# Designing a nanobody against a Phytophthora GIY-YIG domain-containing protein

Target, a GIY-YIG domain-containing protein from Phytophthora: MIGHIYRVIHLESDVQYVGSTLNEPLKRWQKHKQHYHEWVNDKRGKCEIYPYFQEHGINKFKLIPIKTYDVVERKHLEAYESLWISKLACVNKVNPFQIKKTIQKAAL

Starting nanobody, numbered sequentially along its chain: DVQLQESGGGLVQAGGSLRLSCAASGSISDIDSYGWWRQAPGKEREFVARIFTDGDTDLADSVKGRFTISIDSAENTLALQMNRLKPEDTAVYYCFAEDLLRYWGQGTQVTVSS

A model of the two together, with the target as the first chain:
């Protein structure tokens, strides 16, 4: 199976979110938009990026693919996602192993 | 490594125009976007404009309708056309390039006199 790792970035700040999908990344982006609207209407649980969508407007965000992997199951893809979350400064909540790190280079 | 070299800054009267350029070189094949941030004396750095390699653009509300961002892919240069400049636009303008990391230029001064 082909899995995709991606980030959703705010166009005007350093806010970003890391995710993964076994579907096409553009299809996943449409799902994020749909699920965000459901959350706004109290029909779905929170994702860490949704308050930022609400603050800035979802039209100020873009999904950017990072990497593809050949995986054997969803848990395999989730392991890759966790590694990317630990590499990048992102708004994701850490998994049970607390592997999130701030890894973003700014040369100023 | 990505190298960024800015040019085109200077002194201009309010209402005037300037065109900033940024030449990008090095390992640029993985860059997703280019853009500009600015920093006025004693203020925090603020976003100005971004252009993605797929053509999508974003501009800060304070510069919409006055500034235009573009890429000349034949010359690997980023440009910022700044029209109807105001004293509030006075700042050091920094070019950036971004993939998973963000690379910055050295900055170019823009001074808008009243």
């Amino acid at each position: 199976m082909i899995g995709h790792i991606y980030r959703v970035i705010h166009l005007e700040s350093d806010v970003q979110y890391v995710g993964s999908t076994l579907n096409e990344p553009l299809k996943r982006w449409q799902k994020h938009k749909q699920h965000y609207h459901e959350w706004v209407n109290d029909k779905r649980g929170k994702c860490e990026i949704y308050p930022y969508f609400q603050e800035h407007g979802i039209n100020k965000f873009k999904l950017i693919p990072i990497k593809t992997y050949d995986v054997v199951e969803r848990k395999h893809l989730e392991a890759y996602e966790s590694l990317w979350i630990s590499k990048l400064a992102c708004v994701n909540k850490v998994n049970p192993f607390q592997i999130k790190k701030t890894i973003q280079k700014a040369a100023l | 490594d990505v190298q960024l070299q800015e040019s085109g800054g200077g002194l201009v009267q309010a209402g005037g125009s300037l065109r900033l350029s940024c030449a990008a070189s090095g390992s640029i094949s993985d860059i997703d976007s280019y853009g500009w941030w600015r920093q006025a004396p004693g203020k925090e750095r603020e976003f100005v404009a971004r252009i993605f390699t797929d053509g999508d653009t974003d501009l800060a509300d304070s510069v919409k309708g006055r500034f235009t961002i573009s890429i000349d892919s034949a010359e690997n240069t980023l440009a910022l056309q700044m029209n109807r400049l105001k004293p509030e636009d006075t700042a050091v303008y920094y070019c950036f390039a971004e993939d998973l990391l963000r690379y910055w230029g050295q900055g170019t001064q823009v001074t808008v006199s009243s």

All structures and binding changes described here are computational predictions, not experimental observations.

## Trial 1

Problem: What does D54Q, in the binder's CDR2, do to the starting design?

Solution: Predicted binding is much weaker. D54 forms a salt bridge with target K62, whereas the variant cannot be placed confidently on the target. Glutamine is neutral and longer, so charge, reach or both may matter.

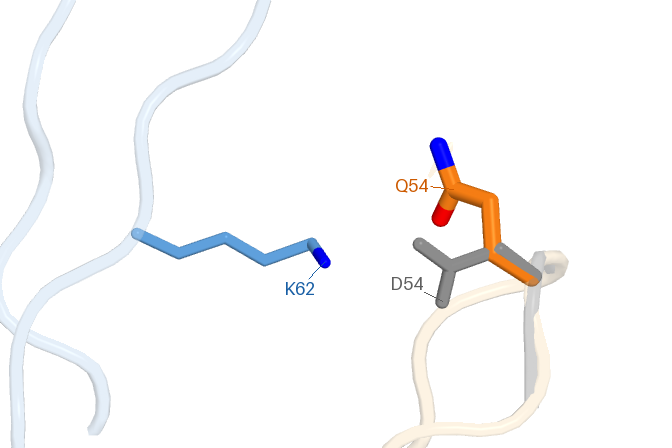
D54Q beside target K62, with the old side chain gray, the new one orange and the target blue. Here and below, any dashes link polar atoms that lie close in one sampled model; a bond that most other predictions lack is treated as absent in the text.

## Trial 2

Problem: How does the charge-preserving CDR2 substitution D56E fare?

Solution: It is predicted to be very damaging. Binder D56 also pairs with target K62, and glutamate leaves no reliable binding mode. Its extra methylene probably puts the charge in the wrong place.

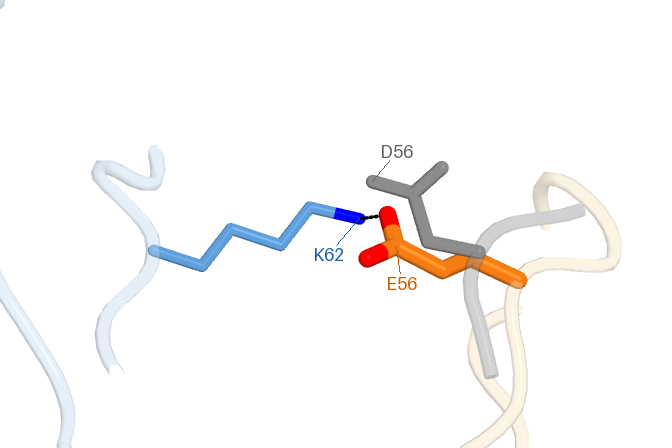
D56E beside target K62.

## Trial 3

Problem: What follows from L101R, in the binder's CDR3?

Solution: It is predicted to be helpful and enters the running best. Neither leucine nor arginine touches the target consistently, so the contacts do not explain the gain.

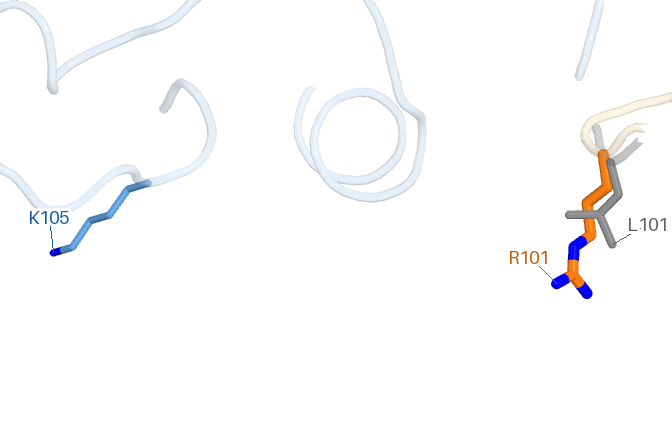
L101R with target K105.

## Trial 4

Problem: What happens when E98R reverses a charge in CDR3?

Solution: The variant ranks far lower than the running best. Binder E98 makes a salt bridge with target R7, and with arginine no dependable complex emerges. Attraction has presumably become repulsion.

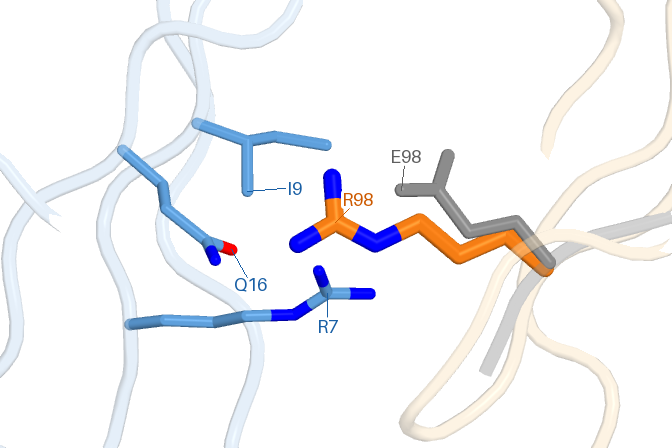
E98R with target R7, I9 and Q16.

## Trial 5

Problem: How does the CDR3 pair E98D/R102Y compare?

Solution: It is computed to be favorable, and both substitutions carry forward. The shorter D98 keeps the salt bridge to target R7. Y102 gives up arginine's salt bridge with target D14, instead resting against that residue and hydrogen-bonding to the backbone of target S13.

Nearby, binder L100 gains a backbone hydrogen bond to target Q16, while binder D99 loses one to target R7. The loop may sit better, but neither substitution can be credited alone.

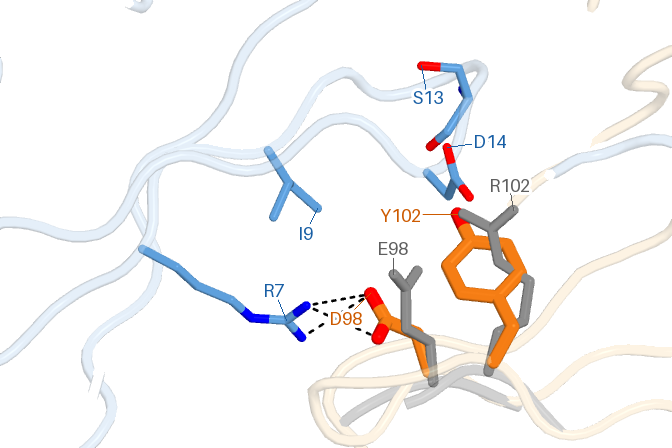
E98D/R102Y with target R7, I9, S13 and D14.

## Trial 6

Problem: What is the effect of L100N, which puts an amide into CDR3?

Solution: It is predicted to be very harmful. Besides its backbone bond to target Q16, L100 lies against target R7, I66, W84 and L88. The variant has no convincing placement, perhaps because this largely nonpolar patch cannot repay an amide for the water it sheds.

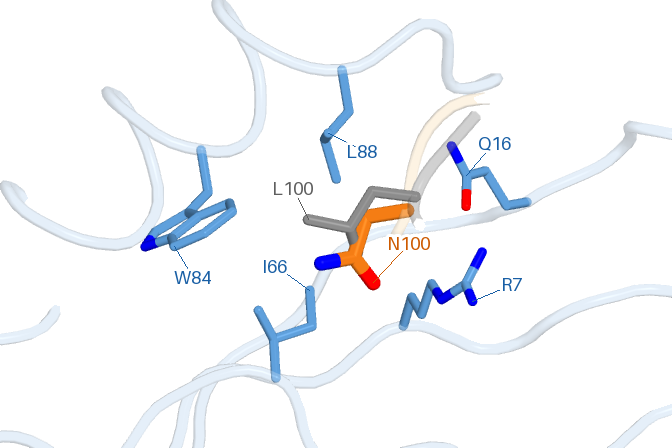
L100N with target R7, Q16, I66, W84 and L88.

## Trial 7

Problem: What does an aromatic ring do in the CDR3 substitution D98Y?

Solution: Predicted binding is far weaker. The acid that pairs with target R7 is gone, and the complex becomes uncertain. Glutamate and aspartate both serve here while arginine and tyrosine do not, suggesting a need for negative charge.

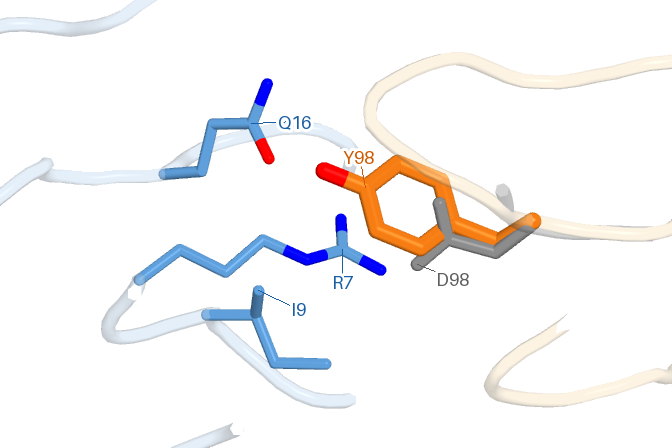
D98Y with target R7, I9 and Q16.

## Trial 8

Problem: How does L59I/L100F, with hydrophobic swaps in CDR2 and CDR3, fare?

Solution: It ranks lower. Binder position 59 only grazes target E12 either way. F100 keeps leucine's contacts with target R7, Q16, W84 and L88 but loses I66. The flat ring may fit less well, though its effect is not isolated.

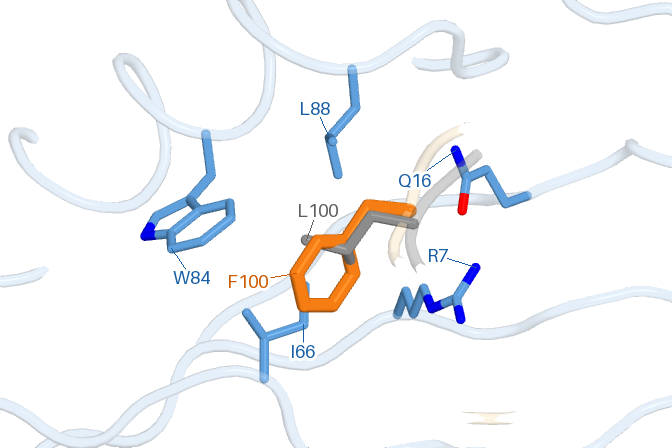
L100F with target R7, Q16, I66, W84 and L88.

## Trial 9

Problem: What comes of R50A/L100Y, in the same two loops?

Solution: The pair is computed to be strongly unfavorable, and its binding mode is unresolved. Alanine removes the side chain of R50, which hydrogen-bonds to the backbone of target L11. Tyrosine brings bulk and a hydroxyl to the patch around target W84. Either could be responsible.

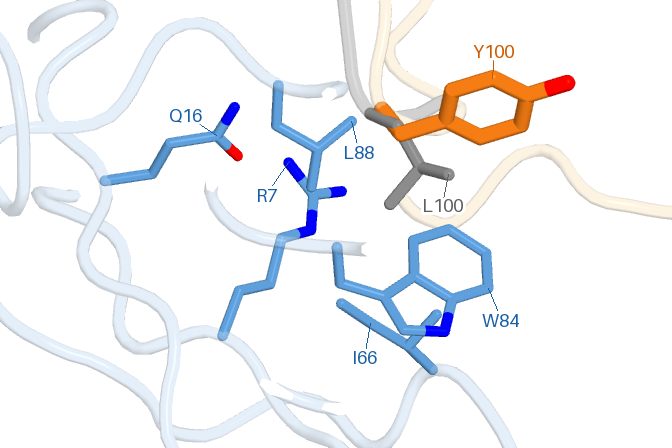
L100Y with target R7, Q16, I66, W84 and L88.

## Trial 10

Problem: How does the binder respond to R50E/D56I, both in CDR2?

Solution: It ranks far lower, with no trustworthy fit to the target. Glutamate cannot donate a hydrogen bond to target L11 as arginine can, and isoleucine cannot form a salt bridge with target K62. Their costs cannot be separated.

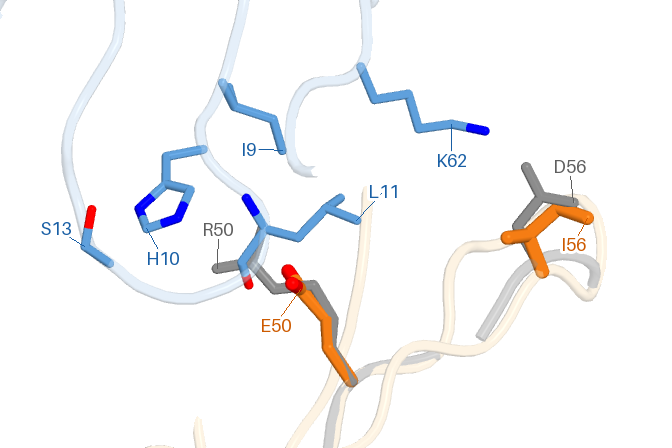
R50E/D56I with target I9, H10, L11, S13 and K62.

## Trial 11

Problem: What does D32M do in the binder's CDR1?

Solution: It is predicted to be harmful. D32 forms a salt bridge with target R7 and touches target I64, while methionine merely leans on R7. Binder Y102 also loses its hydrogen bond to target S13. Nonpolar contact seems a poor replacement for the charge pair.

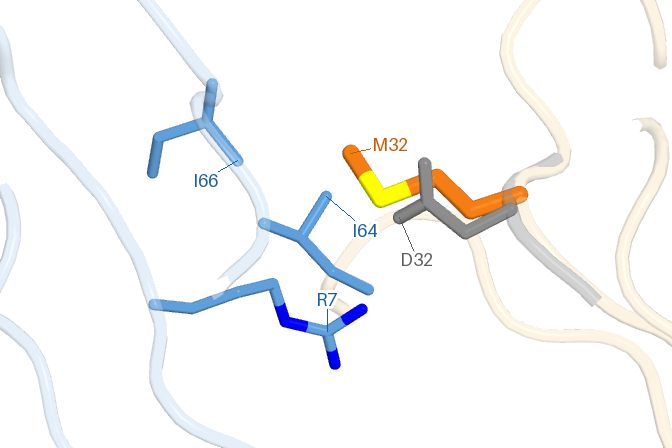
D32M with target R7, I64 and I66.

## Trial 12

Problem: What happens when D54H/L100W adds rings to CDR2 and CDR3?

Solution: Predicted binding is much weaker. H54 loses the salt bridge to target K62 and finds no lasting partner, whereas W100 retains all of leucine's partners. Together with D54Q, this points to the missing aspartate, although tryptophan's bulk may contribute.

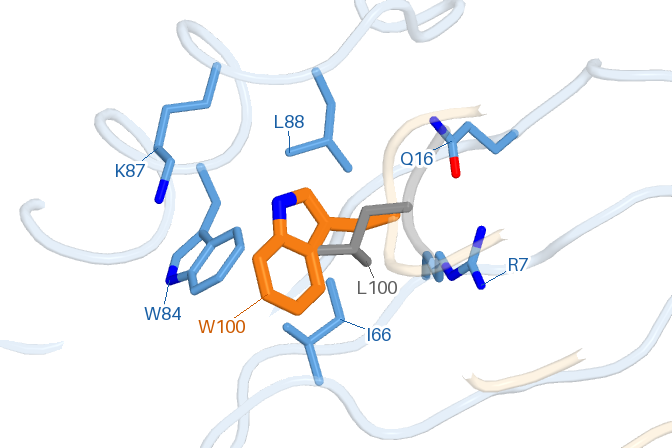
L100W with target R7, Q16, I66, W84, K87 and L88.

## Trial 13

Problem: Where does R50S/Y102W, spanning CDR2 and CDR3, rank?

Solution: It ranks far lower and yields no credible complex. Serine is probably too short to reach the backbone of target L11, and tryptophan lacks the tyrosine hydroxyl that can bond to target S13. Every R50 replacement fares badly, but each comes with a second substitution.

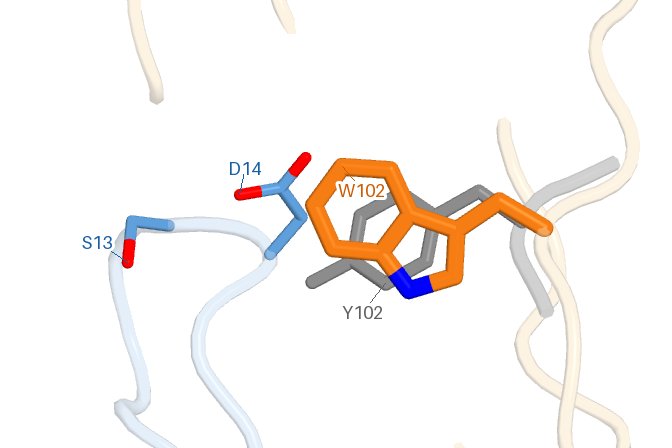
Y102W with target S13 and D14.

## Trial 14

Problem: What is the effect of the neighboring CDR2 substitutions D58Y/L59S?

Solution: They are predicted to be tolerated, ranking about the same, and are not carried forward. D58 pairs with target K60 but sits near the like-charged target E12. Y58 gives up the salt bridge, hydrogen-bonds to E12 and stays against target L11 and E12, so loss and gain may cancel. S59 drops a marginal contact with E12.

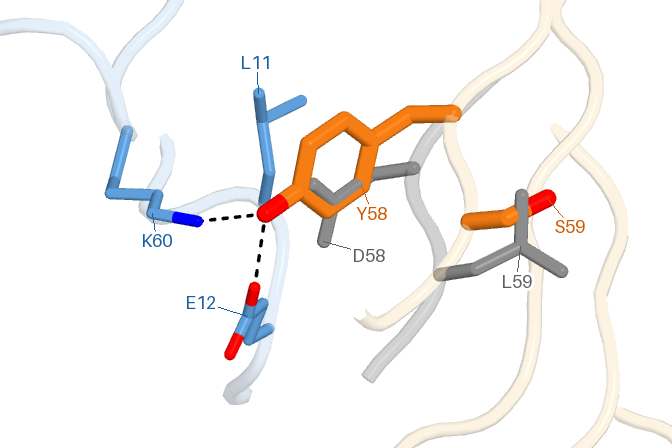
D58Y/L59S with target L11, E12 and K60.

## Trial 15

Problem: How does L100G/Y102K, within CDR3, compare?

Solution: It is predicted to be advantageous and becomes the running best. G100 sheds leucine's side-chain contacts but keeps the backbone bond to target Q16. K102 holds the hydrogen bond to target S13 and restores a salt bridge with target D14. Binder R50 now lies near the like-charged target R7.

Lysine's paired interactions, perhaps aided by glycine's flexibility, may outweigh the costs, but neither substitution is tested alone.

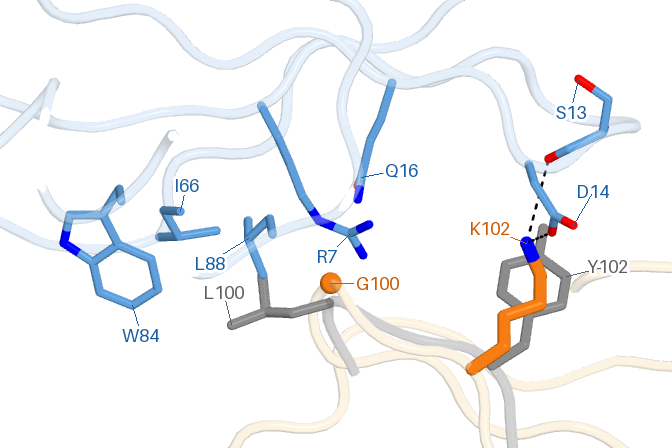
L100G/Y102K with target R7, S13, D14, Q16, I66, W84 and L88.

## Trial 16

Problem: What does G100N do in this version of CDR3?

Solution: It is computed to be strongly unfavorable. G100 binds target Q16 through a backbone hydrogen bond, while the variant cannot be positioned reliably. Since glycine manages without a side chain, lost leucine contacts seem insufficient to explain L100N. Asparagine itself probably suits this site poorly.

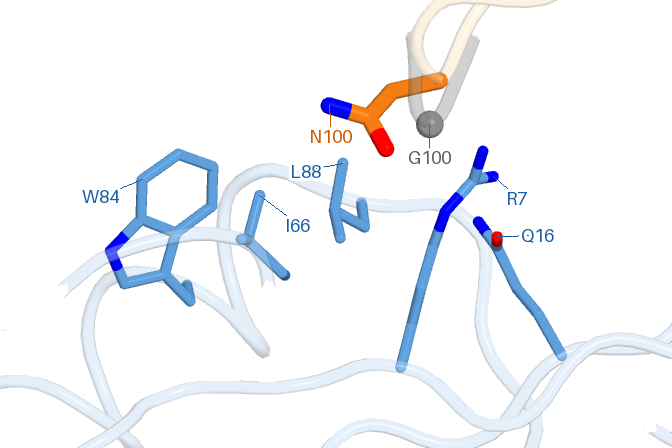
G100N with target R7, Q16, I66, W84 and L88.

## What this target wants

The best design overall carries E98D/L100G/L101R/R102K and ranks far higher than the start, with a confidently predicted interface.

Final sequence: DVQLQESGGGLVQAGGSLRLSCAASGSISDIDSYGWWRQAPGKEREFVARIFTDGDTDLADSVKGRFTISIDSAENTLALQMNRLKPEDTAVYYCFADDGRKYWGQGTQVTVSS

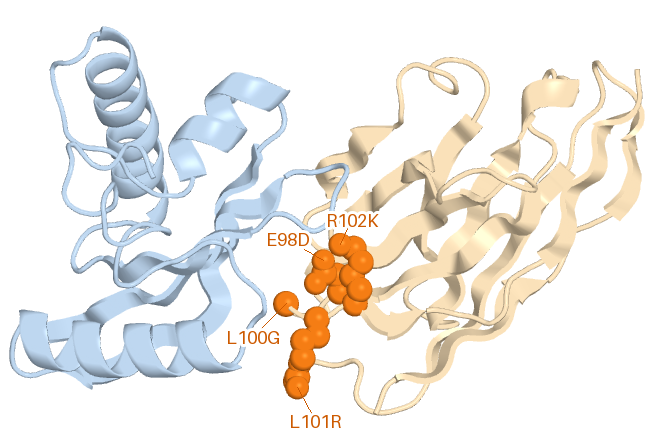
The final complex, with the target pale blue, the binder pale orange and side chains that differ from the start as orange spheres.

The predictions favor acids facing the basic residues on the target's strands: binder D54 and D56 for target K62, and binder D32 and D98 for target R7. They also favor keeping binder R50, which finally hydrogen-bonds to the backbone of target H10 and L11, though that evidence comes from paired substitutions.

In CDR3, the preferred combination is G100, bonded to target Q16, with K102, reaching target S13 and D14. Binder R101 is favored without an evident contact, and positions 58 and 59 allow some change. The binder's aromatics supply modelled packing that no trial tests: F52 on target I9, L11, K62 and I64, F47 on target E12, and W37 on target S13.

The predictions argue against removing the acids that face target R7 and K62, lengthening binder D56, or placing asparagine at binder position 100. Aromatic rings at 100 appear only in lower-ranking pairs and also deserve caution.